The target is a probable nicotinate-nucleotide adenylyltransferase from a Deltaproteobacteria bacterium. Its site combines the end of a helix, several strands and arginine-rich loops.

Target sequence: MHRRSRRGHRVRIGLFGGTFNPVHAAHLRAAEEVRERCSLDRVEFVVSAVPPHKNASGVAPAEHRRHMLELALEDNPAFVVNTSEIERAGRSYSIDTILAAQARTSAAHFTFVLGADAFAEIESWKRFDEIFARCDVAVLSRPGVTIERPPIAVEKAFCYDSDRRVYVHASGNALAFVPITPLMISASDIRQRCADGRSIRYLVPRAVEEYIAAHGLYVGRAAAS

Starting binder, a nanobody numbered sequentially along its chain: QVQLQESGGGLVQAGGSLRLSCATSTHISDDYNMAWFRQAPGKEREFVAVLMGILRPADYANSVKNRFTISRDNAKNTVYLQMNSLKPEDTAVYYCAARKYGPGVSDEEKYNNWGQGTQVTVSS

Here is the predicted structure of the unmutated complex.
Amino acid sequence: MHRRSRRGHRVRIGLFGGTFNPVHAAHLRAAEEVRERCSLDRVEFVVSAVPPHKNASGVAPAEHRRHMLELALEDNPAFVVNTSEIERAGRSYSIDTILAAQARTSAAHFTFVLGADAFAEIESWKRFDEIFARCDVAVLSRPGVTIERPPIAVEKAFCYDSDRRVYVHASGNALAFVPITPLMISASDIRQRCADGRSIRYLVPRAVEEYIAAHGLYVGRAAAS
Amino acid sequence: QVQLQESGGGLVQAGGSLRLSCATSTHISDDYNMAWFRQAPGKEREFVAVLMGILRPADYANSVKNRFTISRDNAKNTVYLQMNSLKPEDTAVYYCAARKYGPGVSDEEKYNNWGQGTQVTVSS
């Protein structure tokens, strides 16, 4: 069955990538706001793989991060986990995730969603220019902090559309800076609280909090580093 | 609050073209999705096209894709539906509608601002 509805319009899907170590309230709030603002039917949370030394760092194993996402998203039918990056052999790149999603559901319209910090470093990503050629991009903007311009290396491929307040790529795809509610919640602070024995209540969904406790995640020196 | 007024309907032979206009009472670039719906006699109202204020300018029902184009002229506060290669099946009352951004762009129940409609009749 095609992902398009029986009424004949394209399904609009956001691809929201992250390590989610762990997923927290700021991730969930941002995803809901971008879903509304960009008129998306669904958001896929793309859980990233980690470099070969992931188990020696403060990053929880991918299967734990996946389960925590599933728990966090279970009450919202518009949010789903995308496991393509953790199932892929070798290094995982966002362009590969986008291409795989388009191949899987060619009738859907995709928006690649990323945070402002990731966007600031996007020129270092594999084939980053193709991301703009392949799909729309929504950058989660923090008022007064985010530099709201295309990457310099490819700025000539964009024209600003002042009526829509977006940059339009030569491919016809758009780059938009989407203001979100600025929640000062970070995964690193949550991990530090776990290592310190401090409460993470209300920084994550209750099911995620319980999962962290049940599996002893982020405790001790290895979890804190 | 947005007030909408359609114009440009009429009688056209199959294969012909028409351009519908929807005048809006205020500038609605990135806060509103603007849509066209249509209702043929004895049928439920159906989605035709939407102009989204952010990321993508437009999306279309399969039945009109590549034949219809939705666009806007913000200087005139007007949204257009260019209808080419018209078929008798396109005969309907065409409605302009608006809502704040959000999911369900083709779901008529999400739209809370509607025009009165304009008749399009395509003769064979």

The target's helix supplies E36 and R37, with S39 just beyond. Its strands supply R12, D136 and A174 to A176, and its loops H9, R10 and R164. Every structure and binding outcome here is a computed prediction, with no experimental measurement behind it. Each trial modifies the incumbent, the best design so far.

## Trial 1: positions 33, 54 and 101

We begin with N33→Q, I54→R and Y101→F. On the target, binder N33 hydrogen-bonds to S39, I54 rests against R37 and A176, and Y101 against E36 and R37.

Judged against the incumbent, the variant's predicted hold is looser. It has no reliable placement to inspect. Arginine may be unwelcome beside the target's R37, but no substitution is isolated.

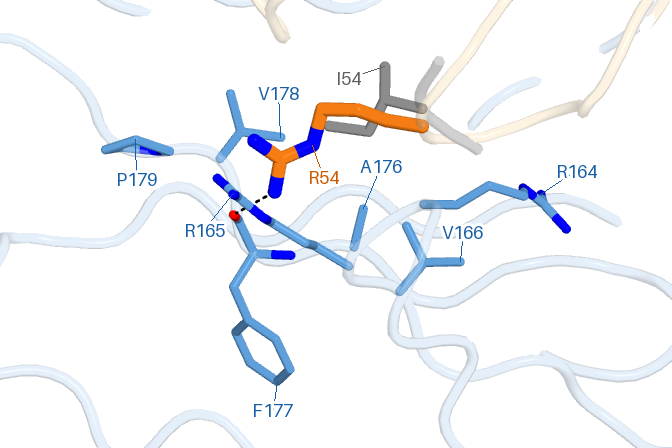
I54→R near target R164, A176 and V178, with the old side chain gray, the new one orange and target residues blue. Here and below, any dashes link polar atoms that lie close in one sampled model; the text counts only contacts that most of the models share.

## Trial 2: positions 52, 53 and 101

The substitutions are M52→E, G53→L and Y101→E. Binder M52 touches target R12, G53 grazes R164, and Y101 lies against E36 and R37.

Provided these are present, the hold is expected to loosen greatly. The docking is too uncertain to interpret, although a glutamate beside target E36 could be repelled.

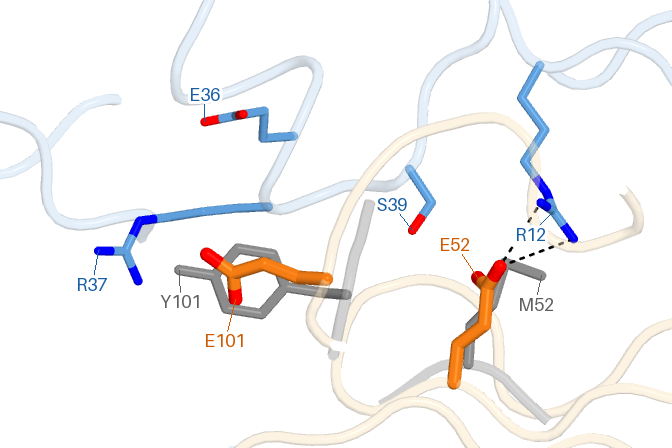
Y101→E and M52→E with target R12, E36 and R37.

## Trial 3: position 101

Y101→L alone replaces the ring lying against target E36 and R37.

This binder is predicted to underperform the incumbent. No dependable pose emerges, but the loss belongs to one substitution, suggesting that leucine's hydrophobicity cannot replace tyrosine's broad, polar-tipped ring.

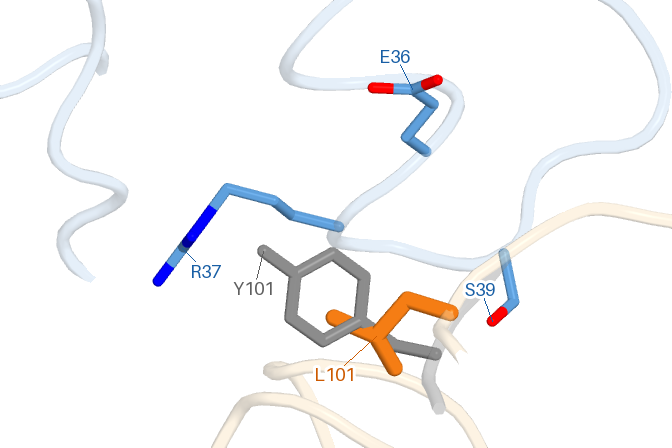
Y101→L with target E36, R37 and S39.

## Trial 4: position 57

P57→T replaces a CDR2 proline that leans on target R164.

The resulting complex is likely far tighter than with the incumbent. T57 only brushes target D136, while binder R56 settles against R164 and V166, despite the like charge of R164. Binder I54 and L55 lose some contacts. Removing proline's backbone constraint may let the loop reseat. This variant becomes the incumbent.

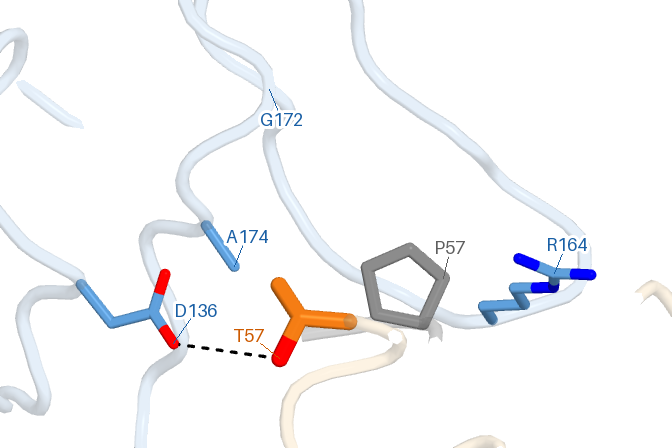
P57→T with target D136, R164 and A174.

## Trial 5: positions 51 and 57

Next come L51→N and T57→F. Binder L51 grazes target R164, and T57 grazes D136.

As long as both are included, the binder is expected to underperform the incumbent. N51 makes no consistent contact. F57 reaches target R12, H109 and D136, while binder L55 trades D136 for A176. The ring may crowd a polar spot, or asparagine may support the loop poorly.

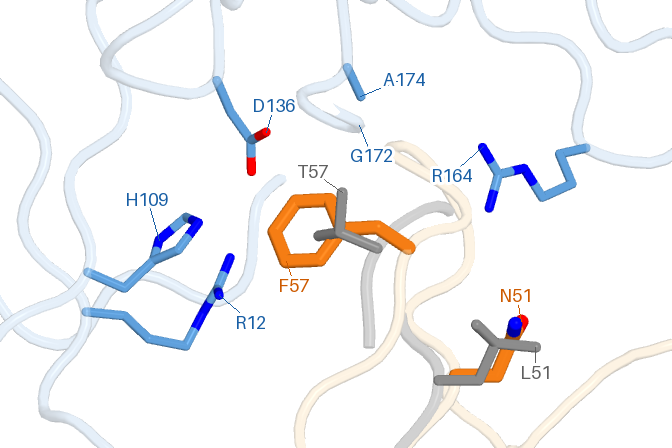
T57→F and L51→N with target R12, H109, D136 and R164.

## Trial 6: position 54

I54→V shortens the side chain resting against target R37.

Judged against the incumbent, the predicted hold is neither firmer nor looser. Valine keeps that contact, so the extra carbon appears dispensable. The incumbent stays.

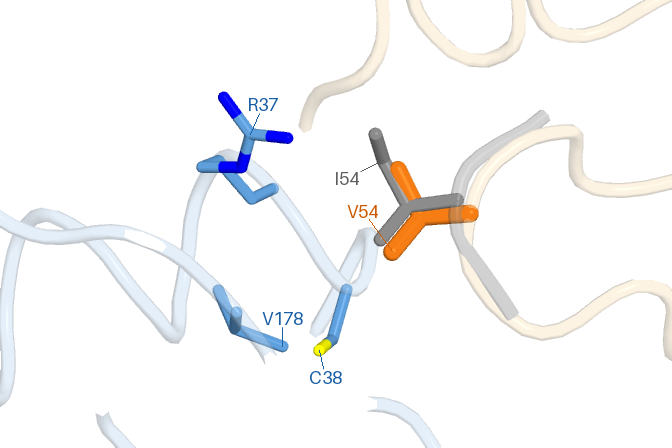
I54→V with target R37, C38 and V178.

## Trial 7: positions 56 and 59

R56→S is paired with D59→E. Binder R56 lies against target V166 and the like-charged R164. D59 touches target H9 and forms a salt bridge with R10.

Provided both are present, the hold is predicted to tighten. S56 makes only glancing contact, E59 bridges to both R10 and R12, and binder L55 gains contact with target A174, L175 and A176. Less repulsion and a longer acidic reach are both plausible causes. Both substitutions enter the incumbent.

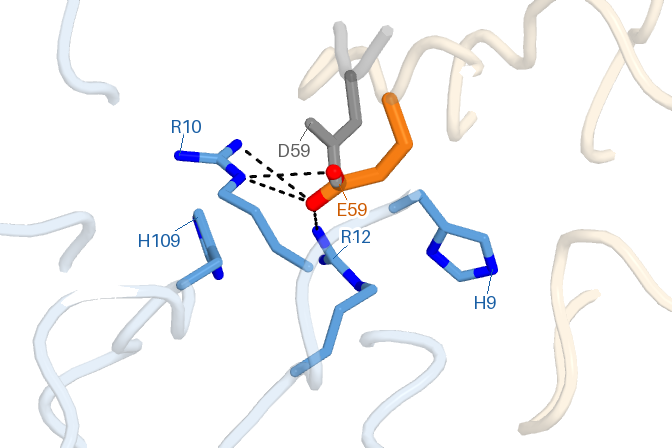
D59→E with target H9, R10 and R12.

## Trial 8: position 54

I54→V is tried in the new background, where isoleucine still touches target R37.

This binder is predicted to match the incumbent. Valine retains R37. Binder S56 gains contact with target R164, while N74 and A75 lose backbone hydrogen bonds to target D163. Either branched residue seems adequate, and the incumbent keeps I54.

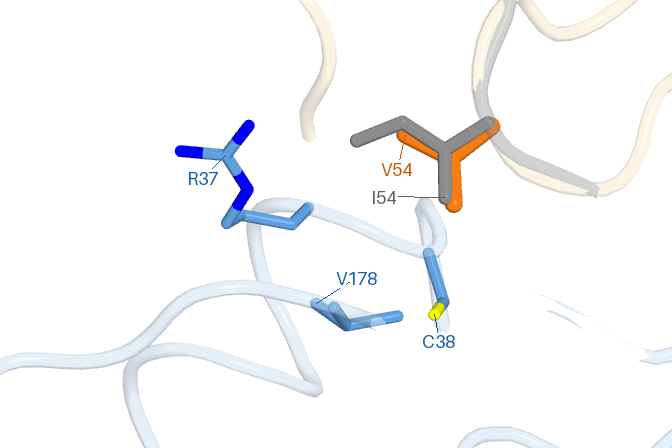
I54→V beside target R37 and C38.

## Trial 9: positions 33 and 59

The substitutions are N33→D and E59→D. Binder N33 hydrogen-bonds to target S39, and E59 pairs with R10 and R12.

The complex is likely far looser than with the incumbent. D33 keeps its bond, but D59 engages H9 and R10 without reaching R12, and binder L55 loses target L175 and A176. Aspartate may be too short at 59, though the new charge at 33 could also contribute.

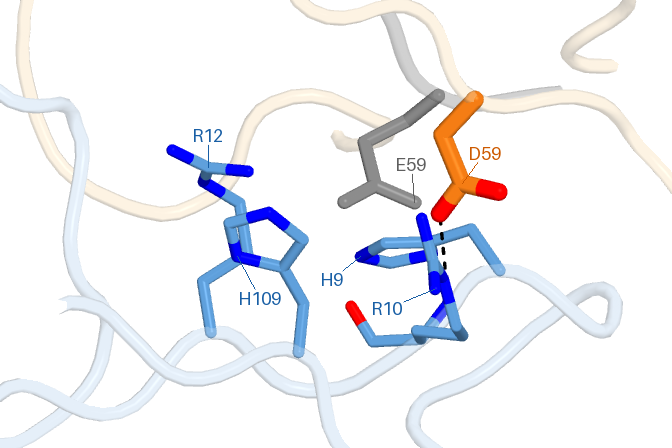
E59→D with target H9, R10 and R12.

## Trial 10: positions 30, 54 and 103

Here D30→V, I54→L and P103→A come together. Binder D30 forms a salt bridge with target R165, I54 touches R37, and P103 skims the helix end and following loop.

As long as these are included, the binder should, by prediction, underperform the incumbent. V30 touches target R164, L54 exchanges R37 for A176, and A103 remains peripheral. Losing the salt bridge or the R37 contact could matter, but their effects cannot be separated.

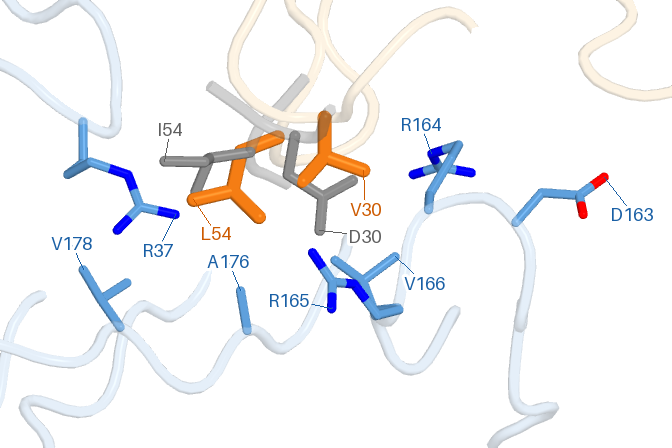
I54→L and D30→V with target R37, R164, R165 and A176.

## Trial 11: positions 33 and 106

N33→D is combined with S106→Y. Binder N33 hydrogen-bonds to target S39, and S106 to H9.

Judged against the incumbent, the predicted hold is looser. D33 retains S39, while Y106 lies against H9 and R10 and bonds to the R10 backbone. Binder L55, however, loses target A174 through A176. Both variants carrying D33 have fared worse and weakened L55's seating, which casts suspicion on that charge.

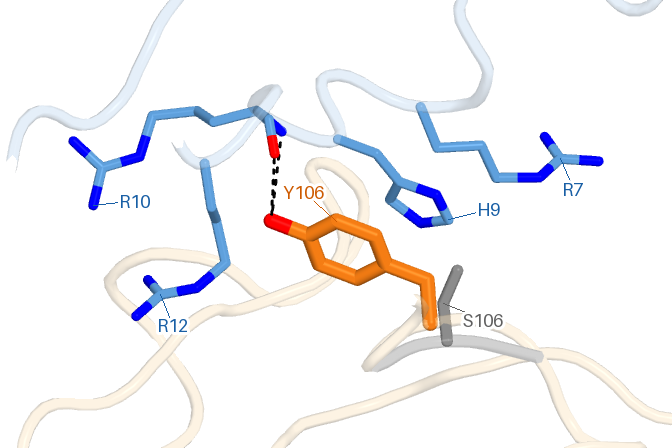
S106→Y with target R7, H9 and R10.

## Trial 12: position 101

Y101→L returns in the current background, again replacing the ring against target E36 and R37.

Provided it is present, the hold is expected to loosen greatly. Leucine keeps R37 but loses E36. Binder T57 also loses target H109 and a hydrogen bond it had acquired to D136. As in trial 3, leucine seems a poor stand-in for the ring, with effects reaching CDR2.

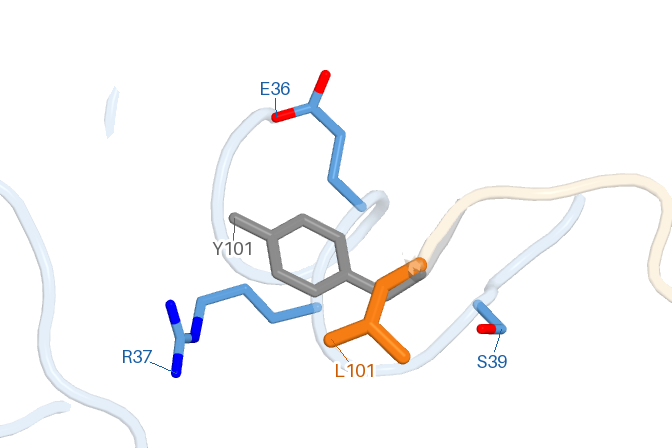
Y101→L beside target E36 and R37.

## Trial 13: positions 30, 104 and 106

The substitutions are D30→N, G104→S and S106→D. Binder D30 pairs with target R165, G104 grazes R7 and D41, and S106 bonds to H9.

This binder is predicted to match the incumbent. N30 bonds to the backbone of target R164, S104 makes a backbone hydrogen bond with D41, and D106 keeps H9 while touching R7. These contacts may offset the lost salt bridge. The incumbent stays.

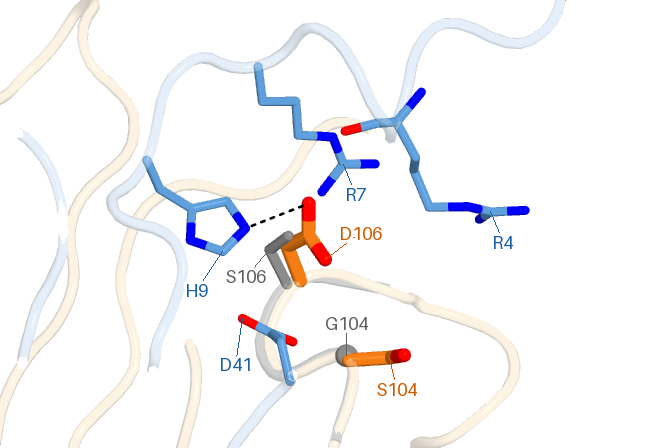
S106→D and G104→S with target R7, H9 and D41.

## Trial 14: position 102

G102→L adds a side chain to a CDR3 glycine whose backbone hydrogen-bonds to target E36 and S39.

The complex is likely far looser than with the incumbent. Both bonds disappear and the binder changes position, with E59 losing contact with target R12. This close backbone approach probably leaves no room for leucine.

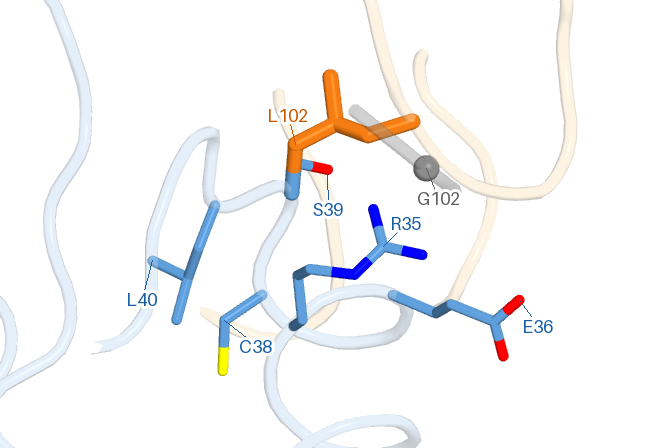
G102→L with target R35, E36 and S39.

## Trial 15: positions 30, 55 and 106

Next are D30→I, L55→V and S106→A. Binder D30 pairs with target R165, L55 nestles among C38, D136 and A174 to A176, and S106 bonds to H9.

As long as these are included, the binder is predicted to fall far below the incumbent. I30 and A106 still touch their partners but lose the polar bonds, and V55 reaches only C38 and D136. Valine may underfill this patch, although all three changes could contribute.

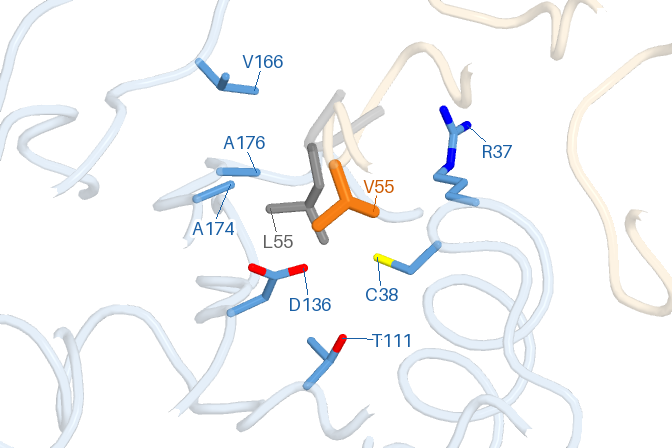
L55→V with target C38, D136, A174 and A176.

## Trial 16: positions 57 to 59

T57→Y, A58→Q and E59→W alter consecutive residues. Binder T57 touches target H109 and bonds to D136, A58 grazes R10, and E59 pairs with R10 and R12.

Judged against the incumbent, the predicted hold is far looser. No trustworthy pose is available. Added bulk and removal of the acid are plausible causes.

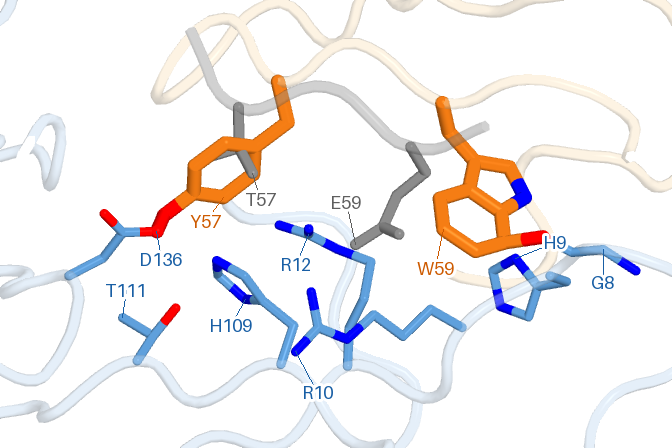
E59→W and T57→Y with target R10, R12, H109 and D136.

## Trial 17: positions 52, 54 and 106

The substitutions are M52→A, I54→V and S106→Y. Binder M52 touches target R12, I54 touches R37, and S106 bonds to H9.

Provided these are present, the hold is predicted to tighten. A52 makes little contact. V54 rests against target R37 and C38, its backbone bonding to that of R37. Y106 covers H9 and R10 and bonds to the R10 backbone. Binder G53 and L55 gain backbone hydrogen bonds with target S39 and R164, respectively, although Y101 loses E36.

Smaller side chains may let CDR2 approach more closely. Valine alone was neutral earlier, and Y106 also appeared in a weaker variant, so credit belongs to the combination, which is carried forward.

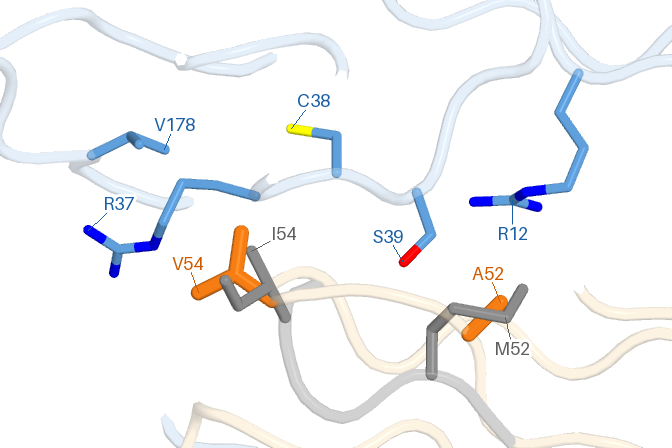
I54→V and M52→A with target R12, R37, C38 and S39.

## The final design

The best design comes from trial 17 and is predicted to bind far better than the start, with a confidently modelled interface. It carries M52→A, I54→V, R56→S, P57→T, D59→E and S106→Y.

Final sequence: QVQLQESGGGLVQAGGSLRLSCATSTHISDDYNMAWFRQAPGKEREFVAVLAGVLSTAEYANSVKNRFTISRDNAKNTVYLQMNSLKPEDTAVYYCAARKYGPGVYDEEKYNNWGQGTQVTVSS

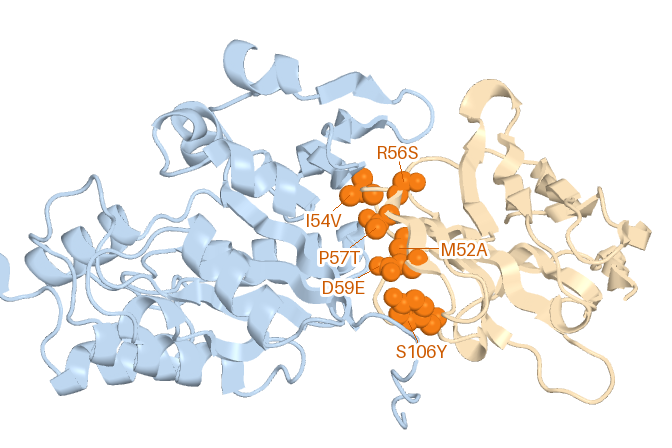
The final complex, with the target pale blue, the binder pale orange and side chains that differ from the start as orange spheres.

## What this target wants

The predictions favor a compact CDR2 that brings its backbone close to the target. The clearest single gain is threonine in place of proline at binder position 57, eventually bonding to target D136. Around it, they favor valine or isoleucine at 54 against target R37, leucine at 55 against A174 to A176, and glutamate at 59 to reach R10 and R12. Small residues at 52 and 56, and tyrosine at 106 against target H9 and R10, are supported only in combinations.

At the target's helix end, the predictions favor keeping binder Y101 and G102, with neutral N33 bonding to target S39. Binder position 30 seems to prefer a polar residue near target R164 and R165. The clearest things to avoid are leucine at 101 or 102. Evidence from combined substitutions also argues against aromatics at 57, aspartate at 33, shortening 55 or 59, and placing arginine beside the target's own arginines.